The binder covers a patch of a Chlamydiota ribosome hibernation promoting factor where a helix runs beside a strand. Nonpolar side chains lie between the two, with charged and polar residues around the rim.

Target sequence: MVDKSKFENEGYTLDITGKNLTITDAIKTHVVEKLSKIEKFTNNILEVVVMLEVQKLAHTASIVMKFLHFRIQVHATTVDLYAAIDGAFQKLTKLIRKYKSKLQDHKAKDVSSIDMRVHVLKPIDELEDINDEIEKANLEEELKKYKIPEVVAKETLPLKMLTQDEAIMKLELSGDHFLIYKEEEDQKLKVIYKRDEDHLGIVEIEK

The binder is a nanobody (VHH), starting from this sequence: EVQLVESGGGLVQAGGSLRLSCVASGITISDKLMAWYRQPPGNERDWVATILGRVKLYADSVKGRFTVSRDNAKNTLYLQMNSLEPEDTATYYCWDYDNKIWGQGTLVTVSS

Numbering is sequential along each chain, with no antibody scheme applied. The target's strand spans Tyr12 to Ile16, and the helix face runs from Asp25 to Glu39. Every edit is to the nanobody and is made on the baseline, the best design so far. All structures and outcomes here are computed, and none has been measured.

Problem: What does Val55Ile do in CDR2?

Solution: Predicted affinity rises, and the edit joins the baseline. Valine sits between strand and helix, against target Tyr12, Leu14, Val32, Leu35 and Ser36. Isoleucine keeps all of these and reaches Glu39, although binder Arg54 loses its contacts with that residue. The extra carbon probably fills this mostly nonpolar groove more completely.

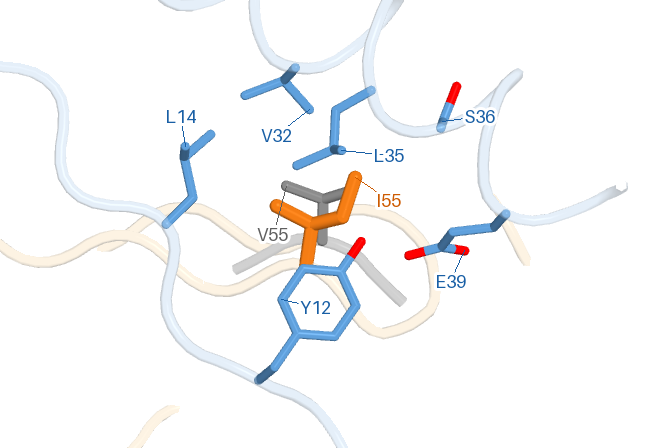
Val55Ile, with the old side chain in gray, the new one in orange, and target residues including Tyr12, Leu14, Val32 and Leu35 in blue. Here and below, any dashes link polar atoms that lie close in one sampled model; the discussion ignores those that don't recur across predictions.

Problem: How does Leu33Glu fare in CDR1?

Solution: The design ranks worse. Leucine rests on target Thr29, whereas glutamate only grazes Val32. Binder Trp47 also loses target Lys28, Leu52 loses target Glu33, and Tyr97 gives up its hydrogen bond to target Asp25. A carboxylate near this acidic helix may unsettle the fit along its length.

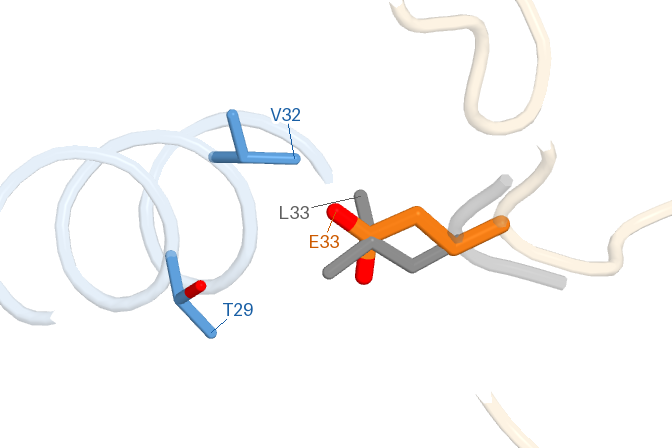
Leu33Glu with target Thr29 and Val32.

Problem: What follows from Leu57Asp in CDR2?

Solution: Predicted affinity falls sharply. Leucine covers target Leu14, Ile16 and Val32, but with aspartate no reliable binding arrangement emerges. Burying a short, charged side chain against these hydrocarbon groups would cost it its water and offer little in return.

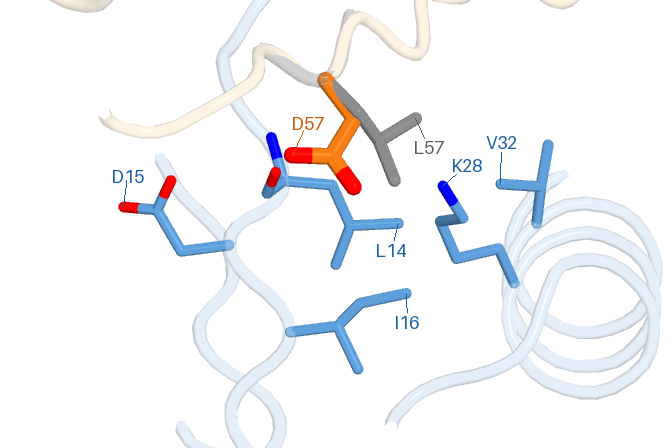
Leu57Asp laid onto the baseline pose, near target Leu14, Ile16 and Val32.

Problem: What is the effect of Arg54Asn/Lys56Ala?

Solution: The pair is computed to be strongly unfavorable. In the baseline, both residues pair their backbones with the target strand, Arg54 at Tyr12 and Lys56 at Tyr12 and Leu14. Arg54 also lies against target Gly11 and Tyr12 and hydrogen-bonds to the backbone of Asn43. The variant cannot be placed with confidence, and the loss cannot be assigned to either edit.

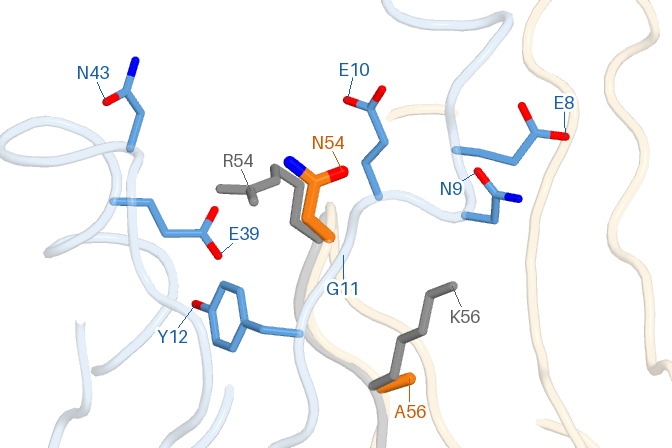
Arg54Asn/Lys56Ala laid onto the baseline pose, near target Glu10, Gly11, Tyr12 and Asn43.

Problem: How does the groove respond to Ile55Arg?

Solution: This edit is expected to reduce affinity greatly. Isoleucine is surrounded by target residues including Tyr12, Leu14, Val32 and Leu35, and the arginine variant has no dependable pose. A long, charged side chain is probably too large and too polar for that space.

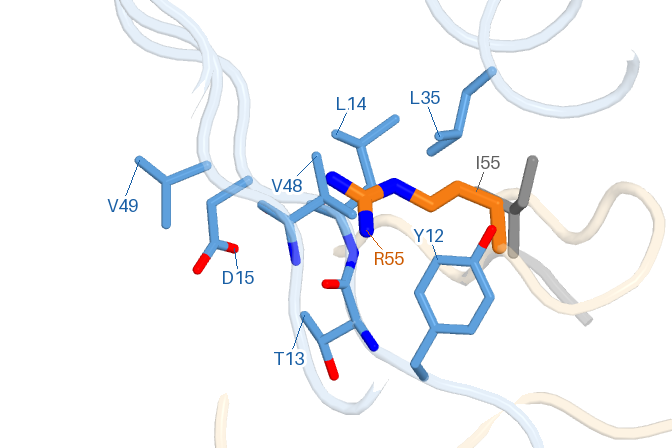
Ile55Arg laid onto the baseline pose, near target Tyr12, Leu14 and Leu35.

Problem: What happens with Arg54Ile?

Solution: The design ranks far worse. Isoleucine keeps the backbone pairing with target Tyr12, still lies against Gly11 and Tyr12, and adds contact with Glu39. However, its side chain cannot make arginine's hydrogen bond to the Asn43 backbone, and binder Tyr97 loses its bond to target Asp25. Nonpolar contact alone seems insufficient at this polar rim.

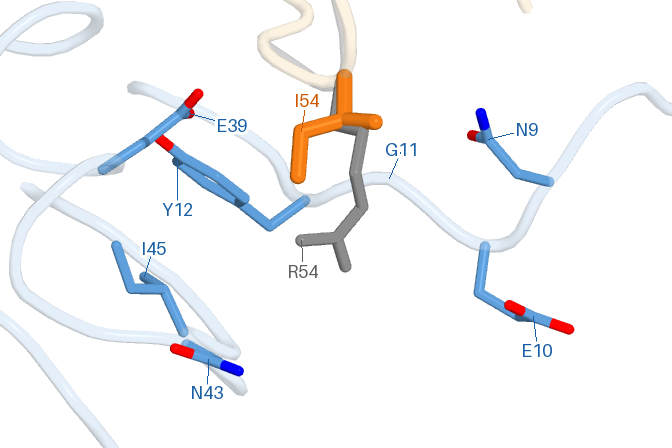
Arg54Ile with target Gly11, Tyr12, Glu39 and Asn43.

Problem: Where does Leu57Glu/Tyr97Asn, spanning CDR2 and CDR3, leave the design?

Solution: Predicted affinity falls steeply. Glu57 touches target Ile16 and Lys28 but gives up leucine's contacts with Leu14 and Val32. Asn97 loses tyrosine's packing and hydrogen bond with target Asp25 and only brushes Thr29 and Glu33. The result with aspartate makes the acid at 57 a plausible cause, though this design does not separate the edits.

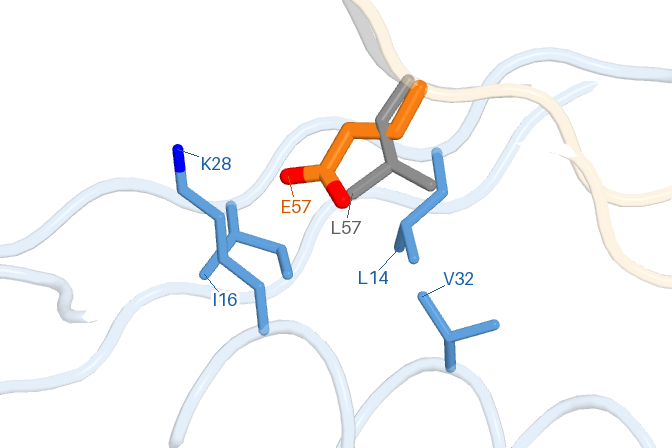
Leu57Glu with target Leu14, Ile16, Lys28 and Val32.

Problem: What comes of Arg54Gly/Ile55Val?

Solution: The design ranks far below the baseline, with no trustworthy pose. Glycine removes the side chain that reaches target Asn43 and makes the backbone that pairs with Tyr12 more flexible. Valine leaves less bulk in the groove. Since the starting design docks with Val55, the glycine is the likelier source of so large a loss.

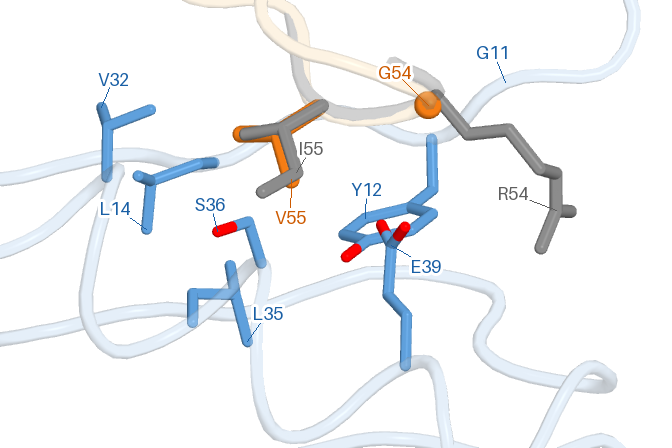
Arg54Gly/Ile55Val laid onto the baseline pose, near target Gly11, Tyr12, Leu14 and Val32.

Problem: How does Ile55Thr/Lys56Asp compare with the baseline?

Solution: It is computed to be highly unfavorable, and its placement is uncertain. Threonine would bring a hydroxyl into the groove that isoleucine fills beside target Leu14 and Leu35. Aspartate reverses the charge of a residue paired with the target strand, near acidic Glu8 and Glu10. Either change could be responsible.

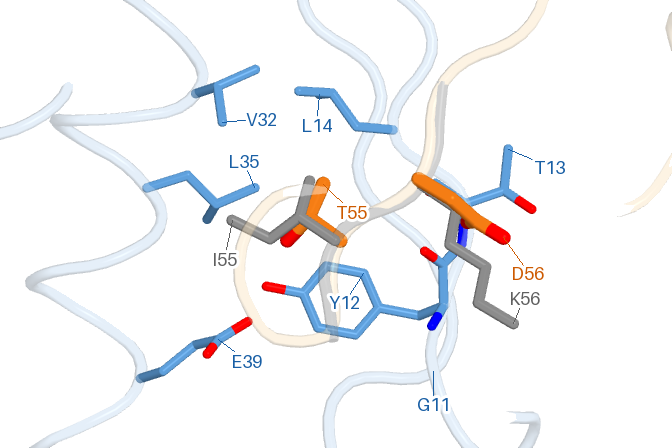
Ile55Thr/Lys56Asp laid onto the baseline pose, near target Tyr12, Leu14, Val32 and Leu35.

Problem: What does Arg54Tyr/Leu57Ile do?

Solution: Predicted affinity falls. Tyr54 preserves the contacts with target Gly11 and Tyr12, including the backbone pairing, but lacks the hydrogen bond to Asn43. Ile57 holds target Leu14 and Ile16 and loses Val32. Each edit sheds an interaction, so either or both may account for the decline.

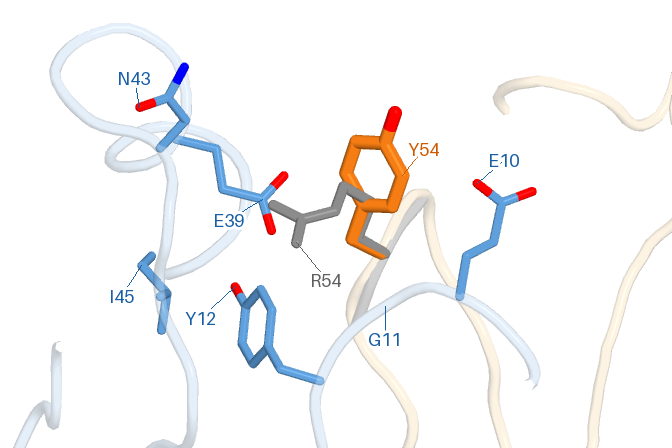
Arg54Tyr with target Gly11, Tyr12, Glu39 and Asn43.

Problem: What is the result of Lys56Gly/Tyr58Asn?

Solution: The pair is expected to reduce affinity severely, and no convincing complex is found. Lys56 pairs with the backbone of target Tyr12 and Leu14, while Tyr58 only skims Thr13. Glycine can form the same backbone bonds, but its flexibility may loosen the strand pairing. A contribution from Asn58 cannot be excluded.

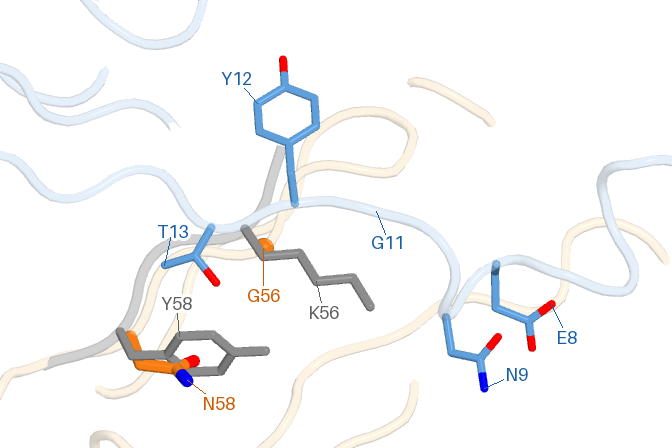
Lys56Gly/Tyr58Asn laid onto the baseline pose, near target Gly11, Tyr12 and Thr13.

Problem: How does Leu57Thr/Tyr58Phe turn out?

Solution: The design ranks about level, and the baseline stays. Thr57 gives up target Ile16 and Val32 but keeps Leu14, hydrogen-bonds to its backbone and touches Lys28. Phe58 sits more fully on target Thr13, while binder Leu33 loses Thr29. Gains and losses appear to cancel, so position 57 can accept a neutral polar residue, at least alongside Phe58.

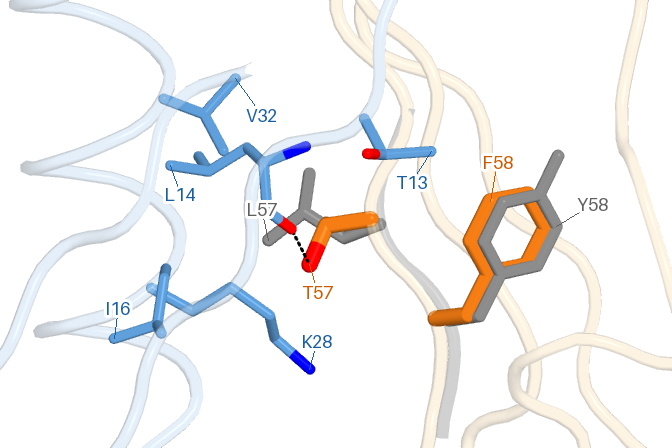
Leu57Thr/Tyr58Phe with target Thr13, Leu14, Ile16 and Lys28.

Problem: What does the charge reversal Arg54Glu bring?

Solution: Predicted affinity drops a long way, leaving no credible pose. Glutamate cannot replace arginine as a hydrogen-bond donor to the backbone of target Asn43. It would also put a negative charge near target Glu10 and Glu39, where repulsion is likely.

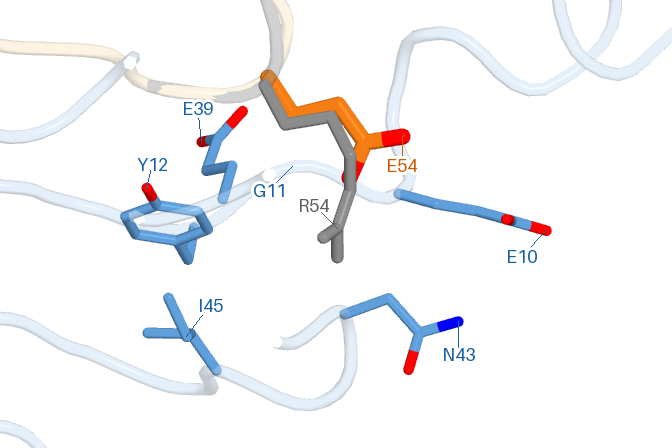
Arg54Glu laid onto the baseline pose, near target Glu10, Tyr12, Glu39 and Asn43.

Problem: What is the outcome of Lys56Arg?

Solution: The edit is computed to be favorable and is carried forward. Arginine retains lysine's backbone hydrogen bonds with target Tyr12 and Leu14 and adds packing against Tyr12. Its broad guanidinium group probably offers more contact surface while keeping a positive charge beside an acidic stretch of the target.

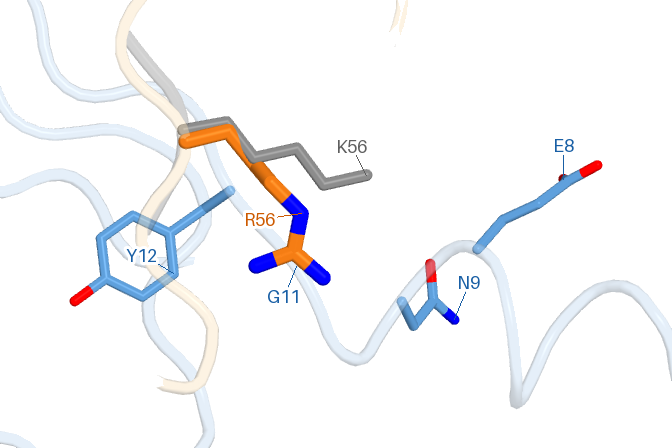
Lys56Arg with target Glu8, Asn9, Gly11 and Tyr12.

Problem: What does Gly53Asn/Tyr97Asn change?

Solution: The pair is expected to enhance affinity, and both edits enter the baseline. Gly53 hardly meets target Glu39, whereas Asn53 hydrogen-bonds to it. Asn97 gives up tyrosine's bond to target Asp25 and only grazes Thr29, and binder Leu33 gains contact with Val32. The new bond is a plausible benefit, but neither edit is tested alone. Asn97's presence here also strengthens the suspicion that Glu57 drove the earlier loss.

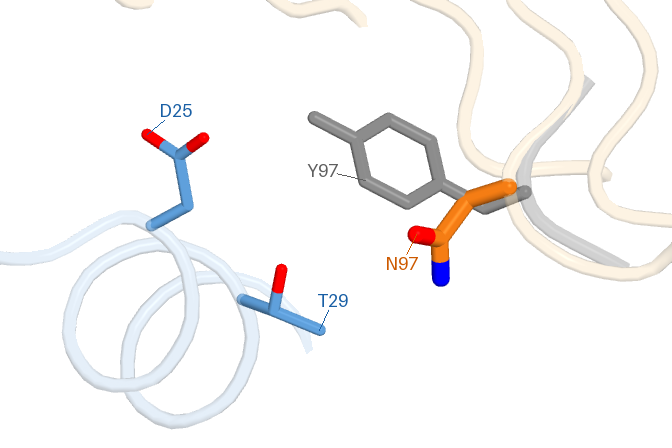
Tyr97Asn with target Asp25 and Thr29.

Problem: How does Leu52Phe sit on the helix?

Solution: Predicted affinity is essentially unchanged, so Leu52 stays. Phenylalanine keeps leucine's contacts with target Val32 and Ser36 and adds Glu33, while binder Arg54 gains a salt bridge to Glu39. Binder Arg56, however, loses its packing on target Tyr12 and a hydrogen bond to the Glu10 backbone that it makes in the current baseline. The larger ring seems to trade contacts along the strand for contacts on the helix.

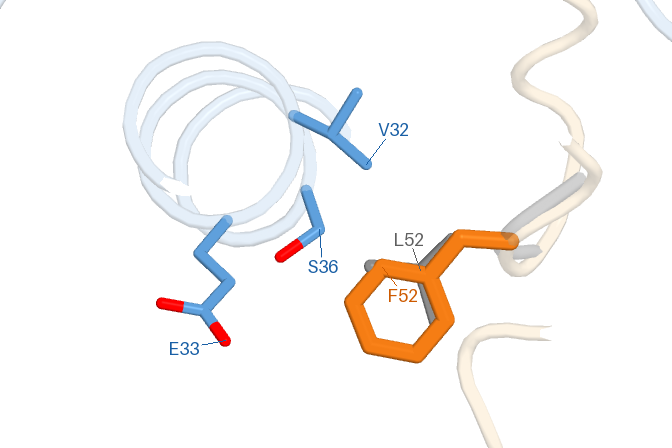
Leu52Phe with target Val32, Glu33 and Ser36.

Problem: What follows from Arg56Asp/Leu57Ile?

Solution: The design ranks much worse and cannot be docked reliably. Aspartate removes the side chain that reaches target Glu10 and Tyr12, placing an acid near that acidic loop. Isoleucine alters the shape that meets target Leu14, Ile16 and Lys28. An earlier design with Ile57 keeps its pose, which points toward Asp56 without isolating it.

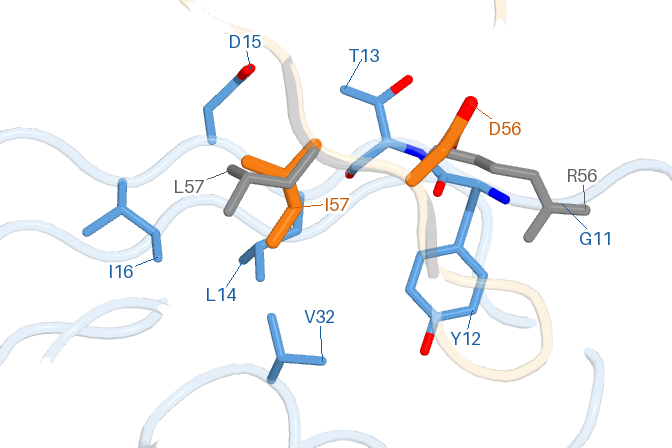
Arg56Asp/Leu57Ile laid onto the baseline pose, near target Tyr12, Leu14 and Ile16.

Problem: What is the effect of Leu57Met?

Solution: The edit is computed to be roughly neutral and is not kept. Methionine retains leucine's contacts with target Leu14, Ile16 and Lys28 and adds Val32. Elsewhere, binder Asp98 comes close to the like charge of target Glu33, Arg54 loses packing on target Asn43, and Arg56 loses packing on Tyr12. The flexible nonpolar chain appears to fit, with its gain offset by these changes.

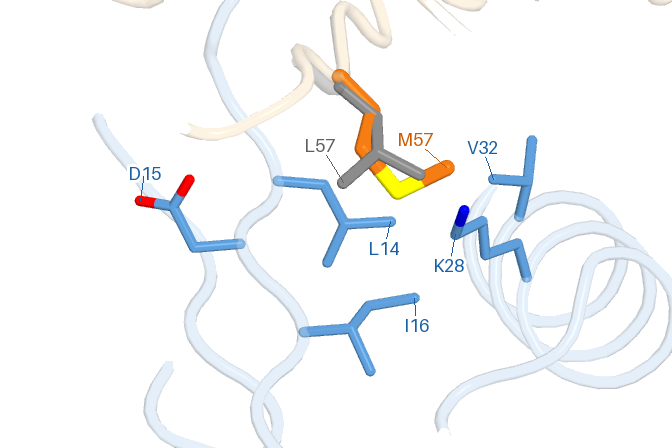
Leu57Met with target Leu14, Ile16, Lys28 and Val32.

The best design overall carries Gly53Asn/Val55Ile/Lys56Arg/Tyr97Asn. It ranks far better than the start, and its interface is predicted with confidence.

Final sequence: EVQLVESGGGLVQAGGSLRLSCVASGITISDKLMAWYRQPPGNERDWVATILNRIRLYADSVKGRFTVSRDNAKNTLYLQMNSLEPEDTATYYCWDNDNKIWGQGTLVTVSS

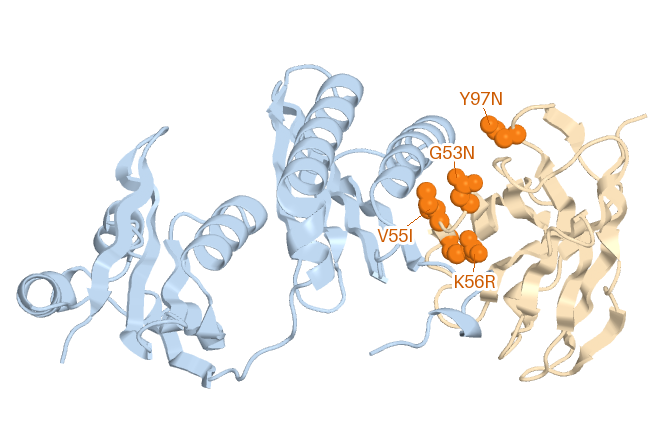
The final complex, with the target in pale blue, the binder in pale orange, and side chains that differ from the start as orange spheres.

The predictions favor a binder whose CDR2 pairs with the target strand and fills the groove beside it. Positions 54 and 56 make the backbone bonds to target Tyr12 and Leu14, and arginine does best at both, probably because it also reaches the backbone of Asn43 from 54 and of Glu10 from 56. Between them, position 55 wants a branched nonpolar side chain, with isoleucine preferred to valine. Position 57 covers target Leu14 and Ile16 and suits leucine or methionine, with threonine tolerated alongside Phe58.

On the helix, the predictions support leucine at binder position 33 against target Thr29 and Val32, and leucine or phenylalanine at 52. Asn53 supplies a hydrogen bond to target Glu39, and tyrosine at 97 is dispensable in its company. The untested framework residues complete the modelled interface: Tyr37 bonds to target Asp25, Trp47 rests on Lys28, and Lys63 forms a salt bridge with Asp15.

The predictions argue against acids at binder positions 33, 54, 56 and 57, arginine at 55, and any of the tested replacements for Arg54. Designs with glycine at 54 or 56, or threonine at 55, also fare poorly, although each of those edits comes paired with another.